A nanobody against acyl carrier protein

The starting design was a nanobody (VHH) that sat against a helix and the neighboring loops of an acyl carrier protein from the Terrabacteria group. All complexes described here were computer models, and the binding outcomes drawn from them were predictions, not measurements.

Target sequence: MKDRILNILKSMDDSVDYVSETKLIDDKVIDSLTLTALISELESEFNIEIDMDDIVPENFNSVDAMTELVERLQDEQ

Starting nanobody: EVQLVESGGGVVQPGGSLRLSCVASRITVSESIMAWYRQTPGNQRDWLATIFPLDRTQYADSVKGRFTVSRDNAKNTVYLQMNSLRPEDTALYYCRDVLDNYWGQGTLVTVSS

In silico complex, binder last:
């Protein structure tokens, strides 16, 4: 699952070391336009729905956080 | 500094319509995730609607079909069109920049006969 998320991120911008980053949103490495596209890609790839309550920096600041979010949403839906 | 200024609130009869405006400074609304909330006394702020870059929108079930969020990029303004207003829509309405967590001061909407 983490590798599939990494592939999506790299397809958007392959110059970032996503594995080491913990402030992707806080440091504006991913801006709001990119985050909007990322959300759509995650929803399509993992067949989940990401709601307003999930759109917080804590869920998108690292690949590990995104992995936990996707796993939780797959379990709940 | 970032400022969000809501306007367009007022008194309206049940079944009426209002359009709220949120004028932003020091951010670009077309590149931001912007949302509307409302608050009644003694309660937490309730999320109503979000508009994303490229015009993806989301709505709370309580307002879906009655409220529409939109924006005018040239005026750096987000709108909330409120139709079929009910007394329970009476609240202070806020605009928010979701990721940077900036809030406006609110605009009061009163739905009363």
């Amino acid at each position: 699952m983490k590798d599939r998320i990494l592939n999506i991120l790299k397809s958007m911008d392959d110059s970032v070391d996503y594995v080491s980053e913990t402030k992707l949103i806080d440091d504006k490495v991913i801006d709001s336009l990119t985050l909007t596209a990322l959300i759509s890609e995650l929803e399509s790839e993992f067949n989940i729905e990401i709601d307003m309550d999930d759109i917080v920096p804590e869920n998108f600041n690292s690949v590990d956080a995104m992995t936990e979010l996707v796993e939780r949403l797959q379990d709940e839906q | 500094e970032v400022q969000l200024v809501e306007s367009g609130g007022g008194v309206v009869q049940p079944g009426g319509s209002l359009r709220l405006s949120c004028v932003a400074s020091r951010i670009t609304v077309s590149e931001s995730i912007m949302a509307w909330y409302r608050q009644t006394p003694g309660n937490q702020r309730d999320w109503l609607a979000t508009i994303f870059p490229l015009d993806r929108t989301q709505y709370a079930d309580s307002v879906k079909g009655r409220f529409t969020v939109s924006r005018d990029n040239a005026k750096n303004t987000v709108y909330l069109q409120m139709n079929s207003l009910r007394p329970e829509d009476t609240a202070l309405y806020y605009c928010r920049d979701v990721l940077d967590n900036y809030w406006g001061q609110g605009t009061l909407v009163t739905v009363s006969s």

Residues are numbered sequentially along each chain, not by an antibody scheme. On the target's helix, binder I33 of CDR1 rested against S32. From CDR2, P53 met target S32 and L33, L54 also met L33, and F52 spanned target T36 and the loop residue I55. Binder R56 formed a hydrogen bond to target S40 and a salt bridge with target E43. The target's loop residue M52 lay against framework W47, CDR2 T50 and CDR3 V98 of the binder. Also in CDR3, L99 touched target L35, and D100 paired with target K28. This design was the first parent sequence, from which variants were made until one improved on it.

The first variant carried S32I and I33Y in CDR1. Binder S32 had only grazed target S32, while I33 had packed against it. Predicted binding was reduced. The tyrosine reached target S32, L35 and I55 and hydrogen-bonded to the side chain and backbone of T36. However, binder F52 lost target T36, and binder L99 exchanged target L35 for P57, suggesting that the larger ring made its contacts at its neighbors' expense.

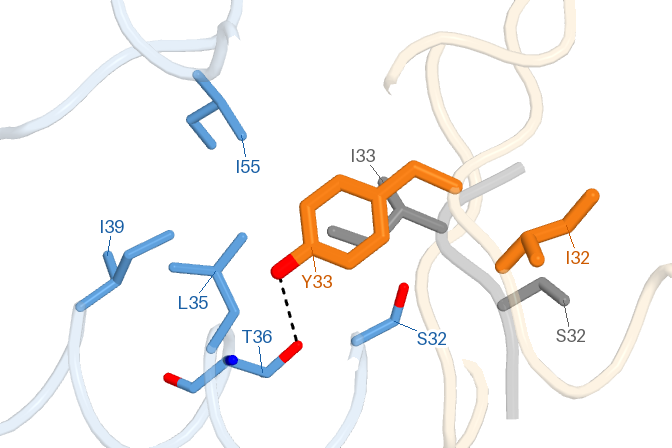
I33Y and S32I near target S32, L35, T36 and I55, with old side chains in gray, new ones in orange and target residues in blue. Here and below, any dashes link polar atoms that lie close in one sampled model; the text follows the consensus of the predictions, so the two can differ.

F52G and P53T altered the CDR2 pair that had covered target S32, L33, T36 and I55. The predicted effect was strongly negative, and the nanobody could not be placed with confidence. Loss of the aromatic surface, loss of the proline's rigidity, or both may have been responsible.

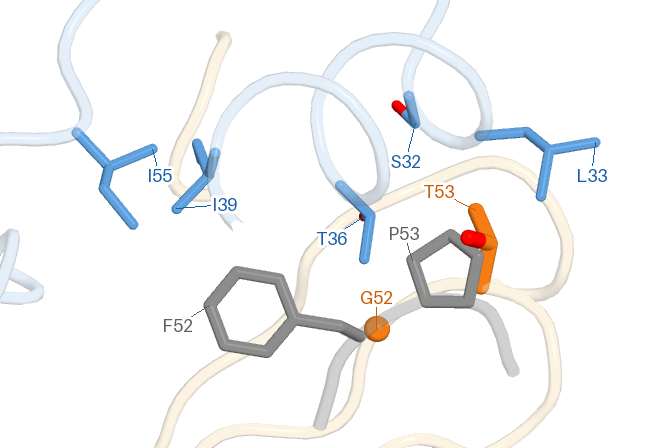
P53T and F52G beside target S32, L33, T36 and I55.

Q58L in CDR2 was combined with V98I in CDR3. The glutamine had brushed target I50 and M52, and the valine had rested on M52. Predicted binding was essentially unchanged, and the parent sequence was kept. Binder I98 retained the methionine contact while L58 scarcely reached it, so the packing there appeared much as before.

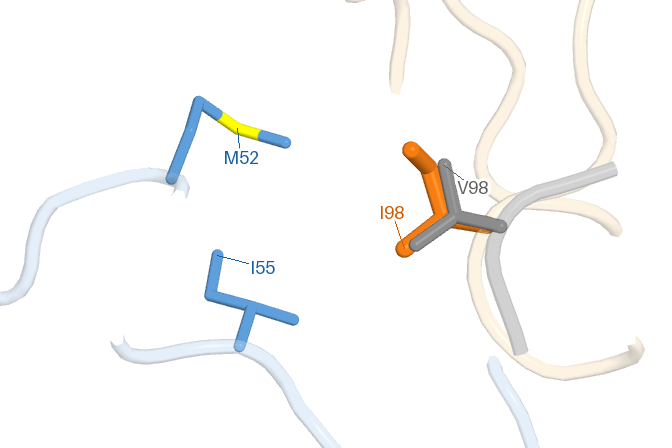
V98I beside target M52 and I55.

R56L replaced the CDR2 arginine that had bonded to target S40 and E43. The calculation showed no clear preference, and the arginine stayed. The leucine only skimmed target T36, while binder L99 gained contact with target I25. The lost polar bonds seemed to be worth little on balance, as often happens where water competes for the same groups.

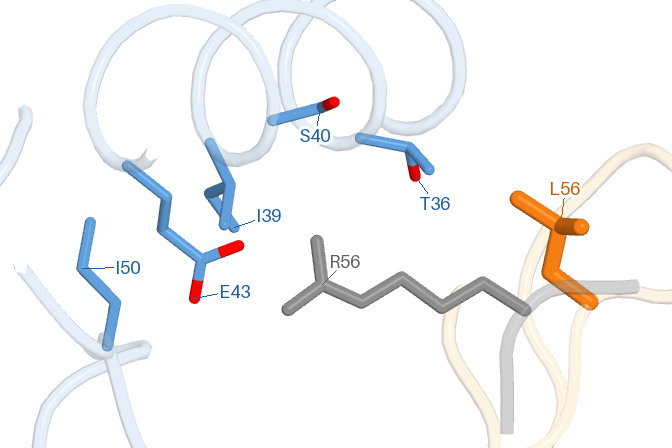
R56L with target T36, S40 and E43.

F52E and P53L changed the phenylalanine on target T36 and I55 and the proline on target S32 and L33. This variant was predicted to bind far more weakly, and no reliable arrangement emerged. A carboxylate probably suited a largely nonpolar patch on an acidic protein poorly, although its effect could not be separated from the loss of proline.

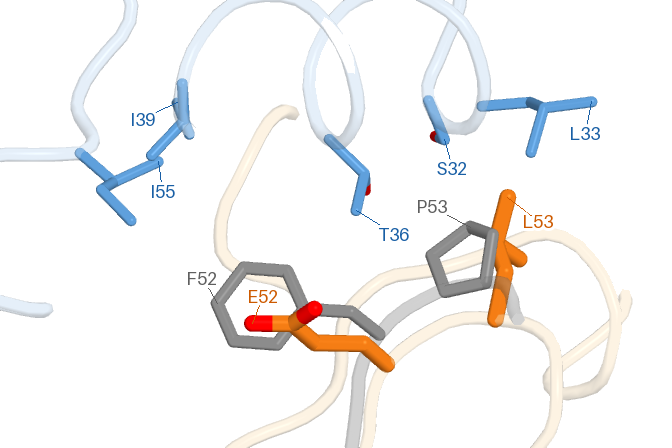
P53L and F52E near target S32, L33, T36 and I55.

In another CDR2 variant, T50W replaced the threonine against target M52, and R56T replaced the partner of target S40 and E43. Predicted binding was greatly reduced, leaving the binder's position uncertain. Since the arginine had already been exchanged without penalty, the bulky tryptophan was the likelier cause, though threonine at 56 was not tested alone.

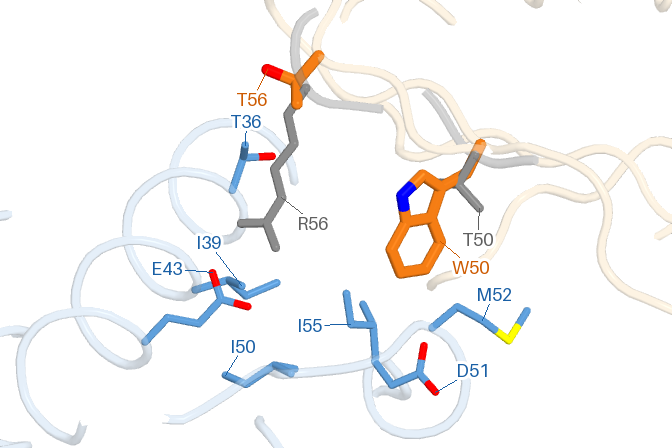
T50W and R56T among target T36, E43, M52 and I55.

T50L and L99F enlarged the binder residues that had touched target M52 and L35, respectively. The modelled interaction got weaker. Both contacts survived, and the phenylalanine also reached target I25, so the contacts did not explain the decline. One or both side chains may have been too large to fit comfortably.

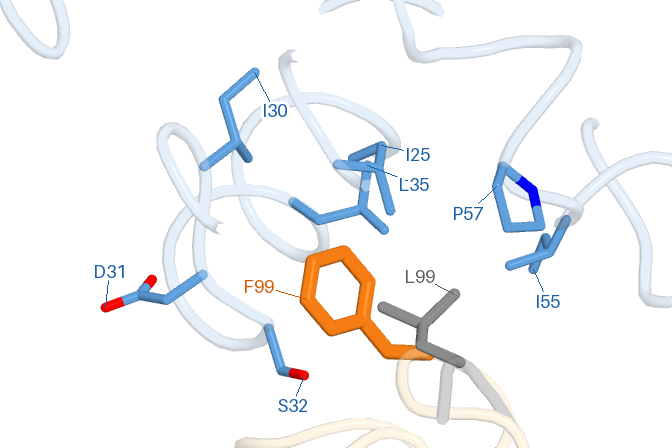
L99F with target I25, S32, L35 and P57.

E31L in CDR1 came with T57L in CDR2. The glutamate had lain at the fringe of target S32 and L33, and the threonine had made no lasting contact. Predicted binding was improved, and both mutations entered the parent sequence. Neither leucine engaged the target more than its predecessor had, though binder L99 gained target I25. Removing a negative charge near an acidic target may have helped, but an indirect effect of T57L was also possible.

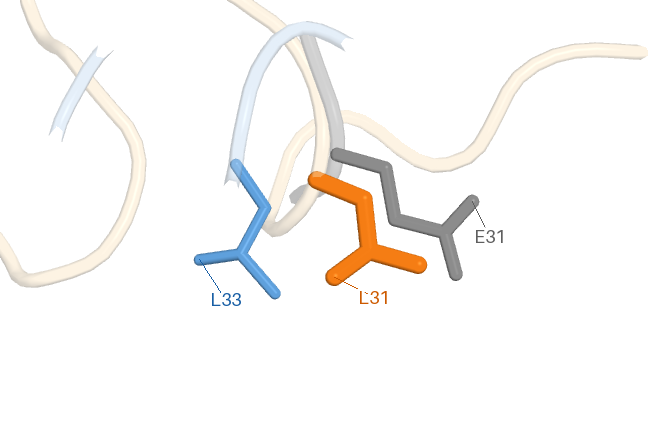
E31L beside target L33.

F52H and L54V were then made in CDR2, where the phenylalanine had spanned target T36 and I55 and the leucine had met target L33. The calculation disfavored the pair. The valine kept its contact, and the histidine packed against and hydrogen-bonded to target T36 but did not reach I55. Binder R56 also settled on T36, while binder Q58 lost a hydrogen bond that it had made to the backbone of target I50 in this parent sequence. A smaller, more polar ring was plausibly a poorer bridge between helix and loop, although the valine may have contributed.

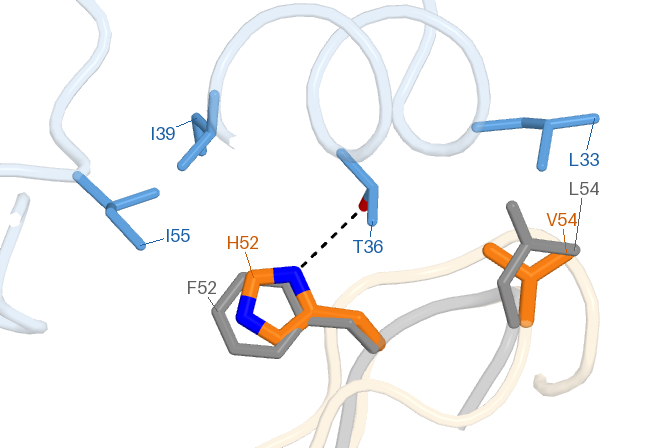
F52H and L54V against target L33, T36 and I55.

S32Q changed the CDR1 serine that had lightly touched target S32, and L99I changed the CDR3 leucine that by now lay against target I25, S32 and L35. The predicted effect was positive, and both were carried forward. The glutamine remained peripheral, and the isoleucine packed only against target L35, so added contact did not account for the gain. The β-branched isoleucine may have steadied CDR3, but neither mutation was isolated.

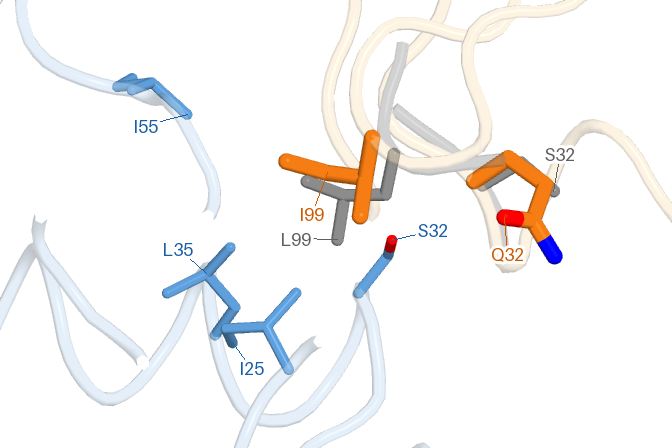
L99I and S32Q near target I25, S32 and L35.

T50W was paired with Q58Y, replacing the threonine on target M52 and the glutamine bonded to the backbone of target I50. The modelled interaction became much weaker. The tryptophan touched target M52 and I55, and the tyrosine kept the backbone bond while lying against target D51, M52 and I55. Binder V98, however, lost its hold on M52. The large rings may have crowded this site, consistent with the other variants that enlarged position 50.

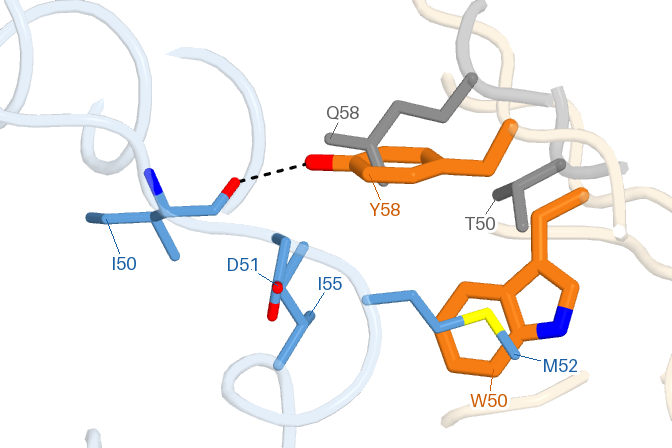
Q58Y and T50W around target I50, D51, M52 and I55.

Q58I and D100W replaced two polar residues, the CDR2 glutamine bonded to target I50 and the CDR3 aspartate paired with target K28. The variant was predicted to bind more weakly. The isoleucine met target M52 and the tryptophan lay against target D26 and K28, while binder I33 came away from target S32. The new packing probably failed to make up for the lost salt bridge and helix contact.

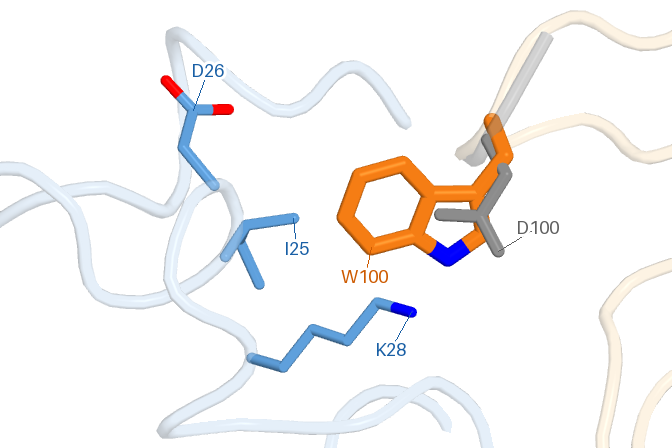
D100W beside target I25, D26 and K28.

L31R and L54I altered the CDR1 leucine at the edge of target S32 and L33 and the CDR2 leucine resting on L33. Predicted binding stayed about the same, and neither was adopted. The arginine formed a salt bridge with target D31, and the isoleucine contacted target T36 instead of L33. Either both changes mattered little or their effects cancelled.

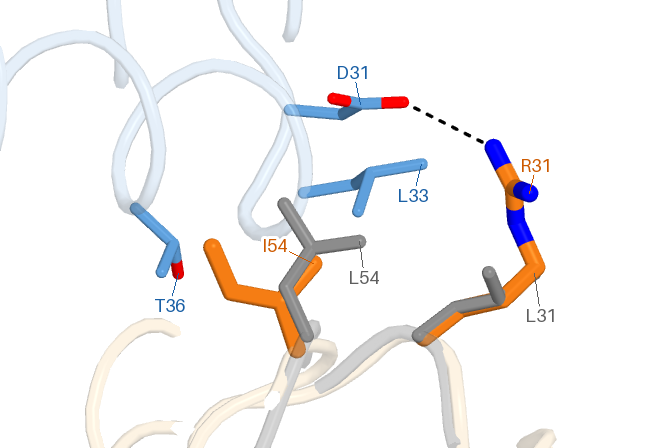
L31R and L54I with target D31, L33 and T36.

Q58L was made alone, replacing the CDR2 glutamine that had hydrogen-bonded to the backbone of target I50. This variant was predicted to bind more tightly and became the parent sequence. The leucine had no persistent contact with the target, so the contacts offered no explanation. The glutamine's bond may not have repaid the cost of shedding water. The earlier neutral result with Q58L could have reflected the accompanying V98I or the different parent sequence.

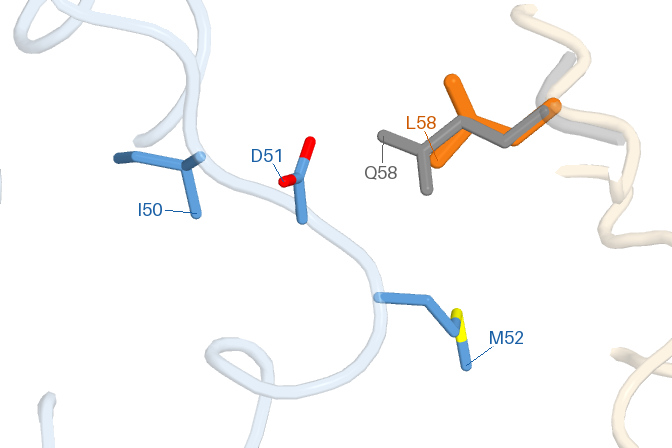
Q58L near target I50, D51 and M52.

P53D and D100N replaced the CDR2 proline on target L33 and the CDR3 aspartate paired with target K28. The calculation strongly disfavored this variant and gave no dependable complex. A charge beside the target's leucine, a looser CDR2 and the loss of the ion pair could each have contributed.

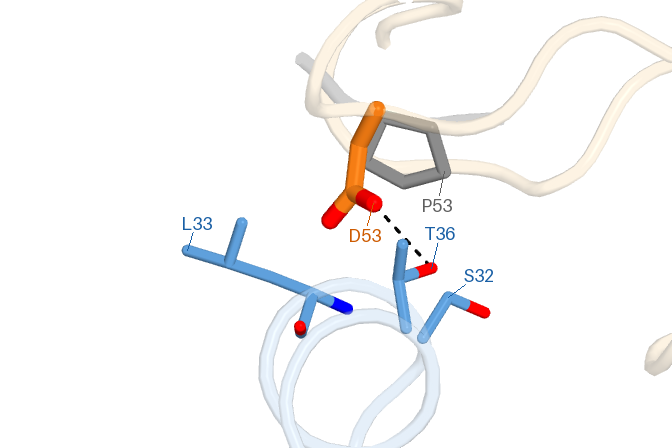
P53D beside target S32, L33 and T36.

P53Y and D100S put an aromatic ring and a small hydroxyl group in place of the same partners of target L33 and K28. Predicted binding was sharply reduced, again without a trustworthy placement. An unwelcome charge at 53 therefore could not explain both results, which pointed instead to the missing proline, the missing aspartate, or both.

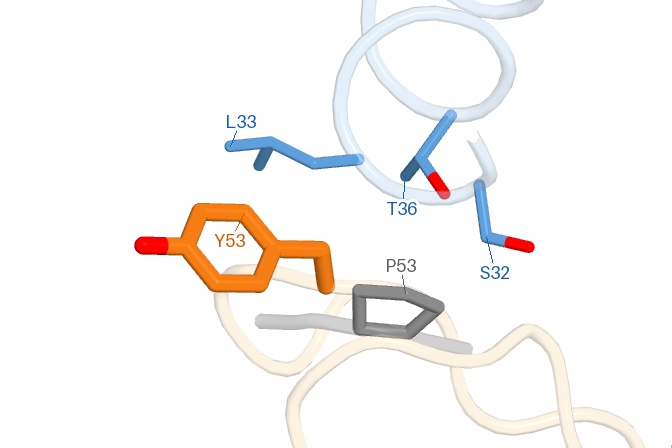
P53Y beside target S32, L33 and T36.

The best design carried E31L, S32Q, T57L, Q58L and L99I. Its interface was modelled with confidence, and it was predicted to bind far more tightly than the starting nanobody.

Final sequence: EVQLVESGGGVVQPGGSLRLSCVASRITVSLQIMAWYRQTPGNQRDWLATIFPLDRLLYADSVKGRFTVSRDNAKNTVYLQMNSLRPEDTALYYCRDVIDNYWGQGTLVTVSS

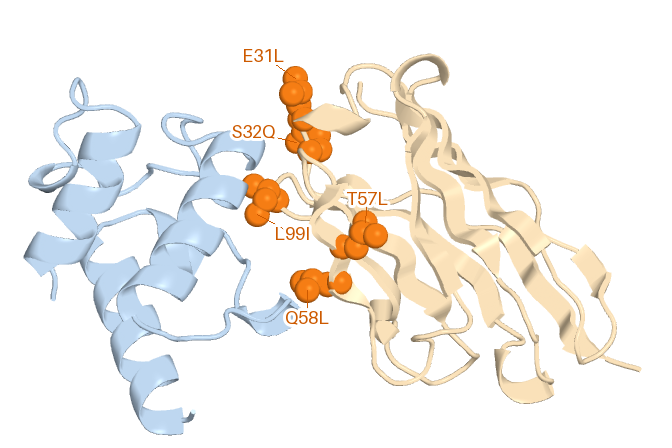
The whole final complex, with the target in pale blue, the binder in pale orange and the side chains that differ from the start as orange spheres.

Against this target, the predictions favored a compact, mostly nonpolar binder surface. F52 bridged target T36 and I55, P53 and L54 covered target L33, and the aliphatic I33 and I99 met target S32 and L35, respectively. Target M52 was best served by a small T50 between binder W47 and V98. At the rim, an acidic D100 facing target K28 appeared worth keeping, whereas R56 could give up its polar bonds without predicted cost. Most of these preferences were inferred from paired mutations, and W47 was never varied.

The predicted gains came with leucines at the peripheral binder positions 31, 57 and 58, glutamine at 32 and a change of branching at 99. The calculation disfavored variants that enlarged position 50, put aromatic rings at 33, 99 or 100, or gave up F52, P53 or D100, even when the replacements made additional contacts.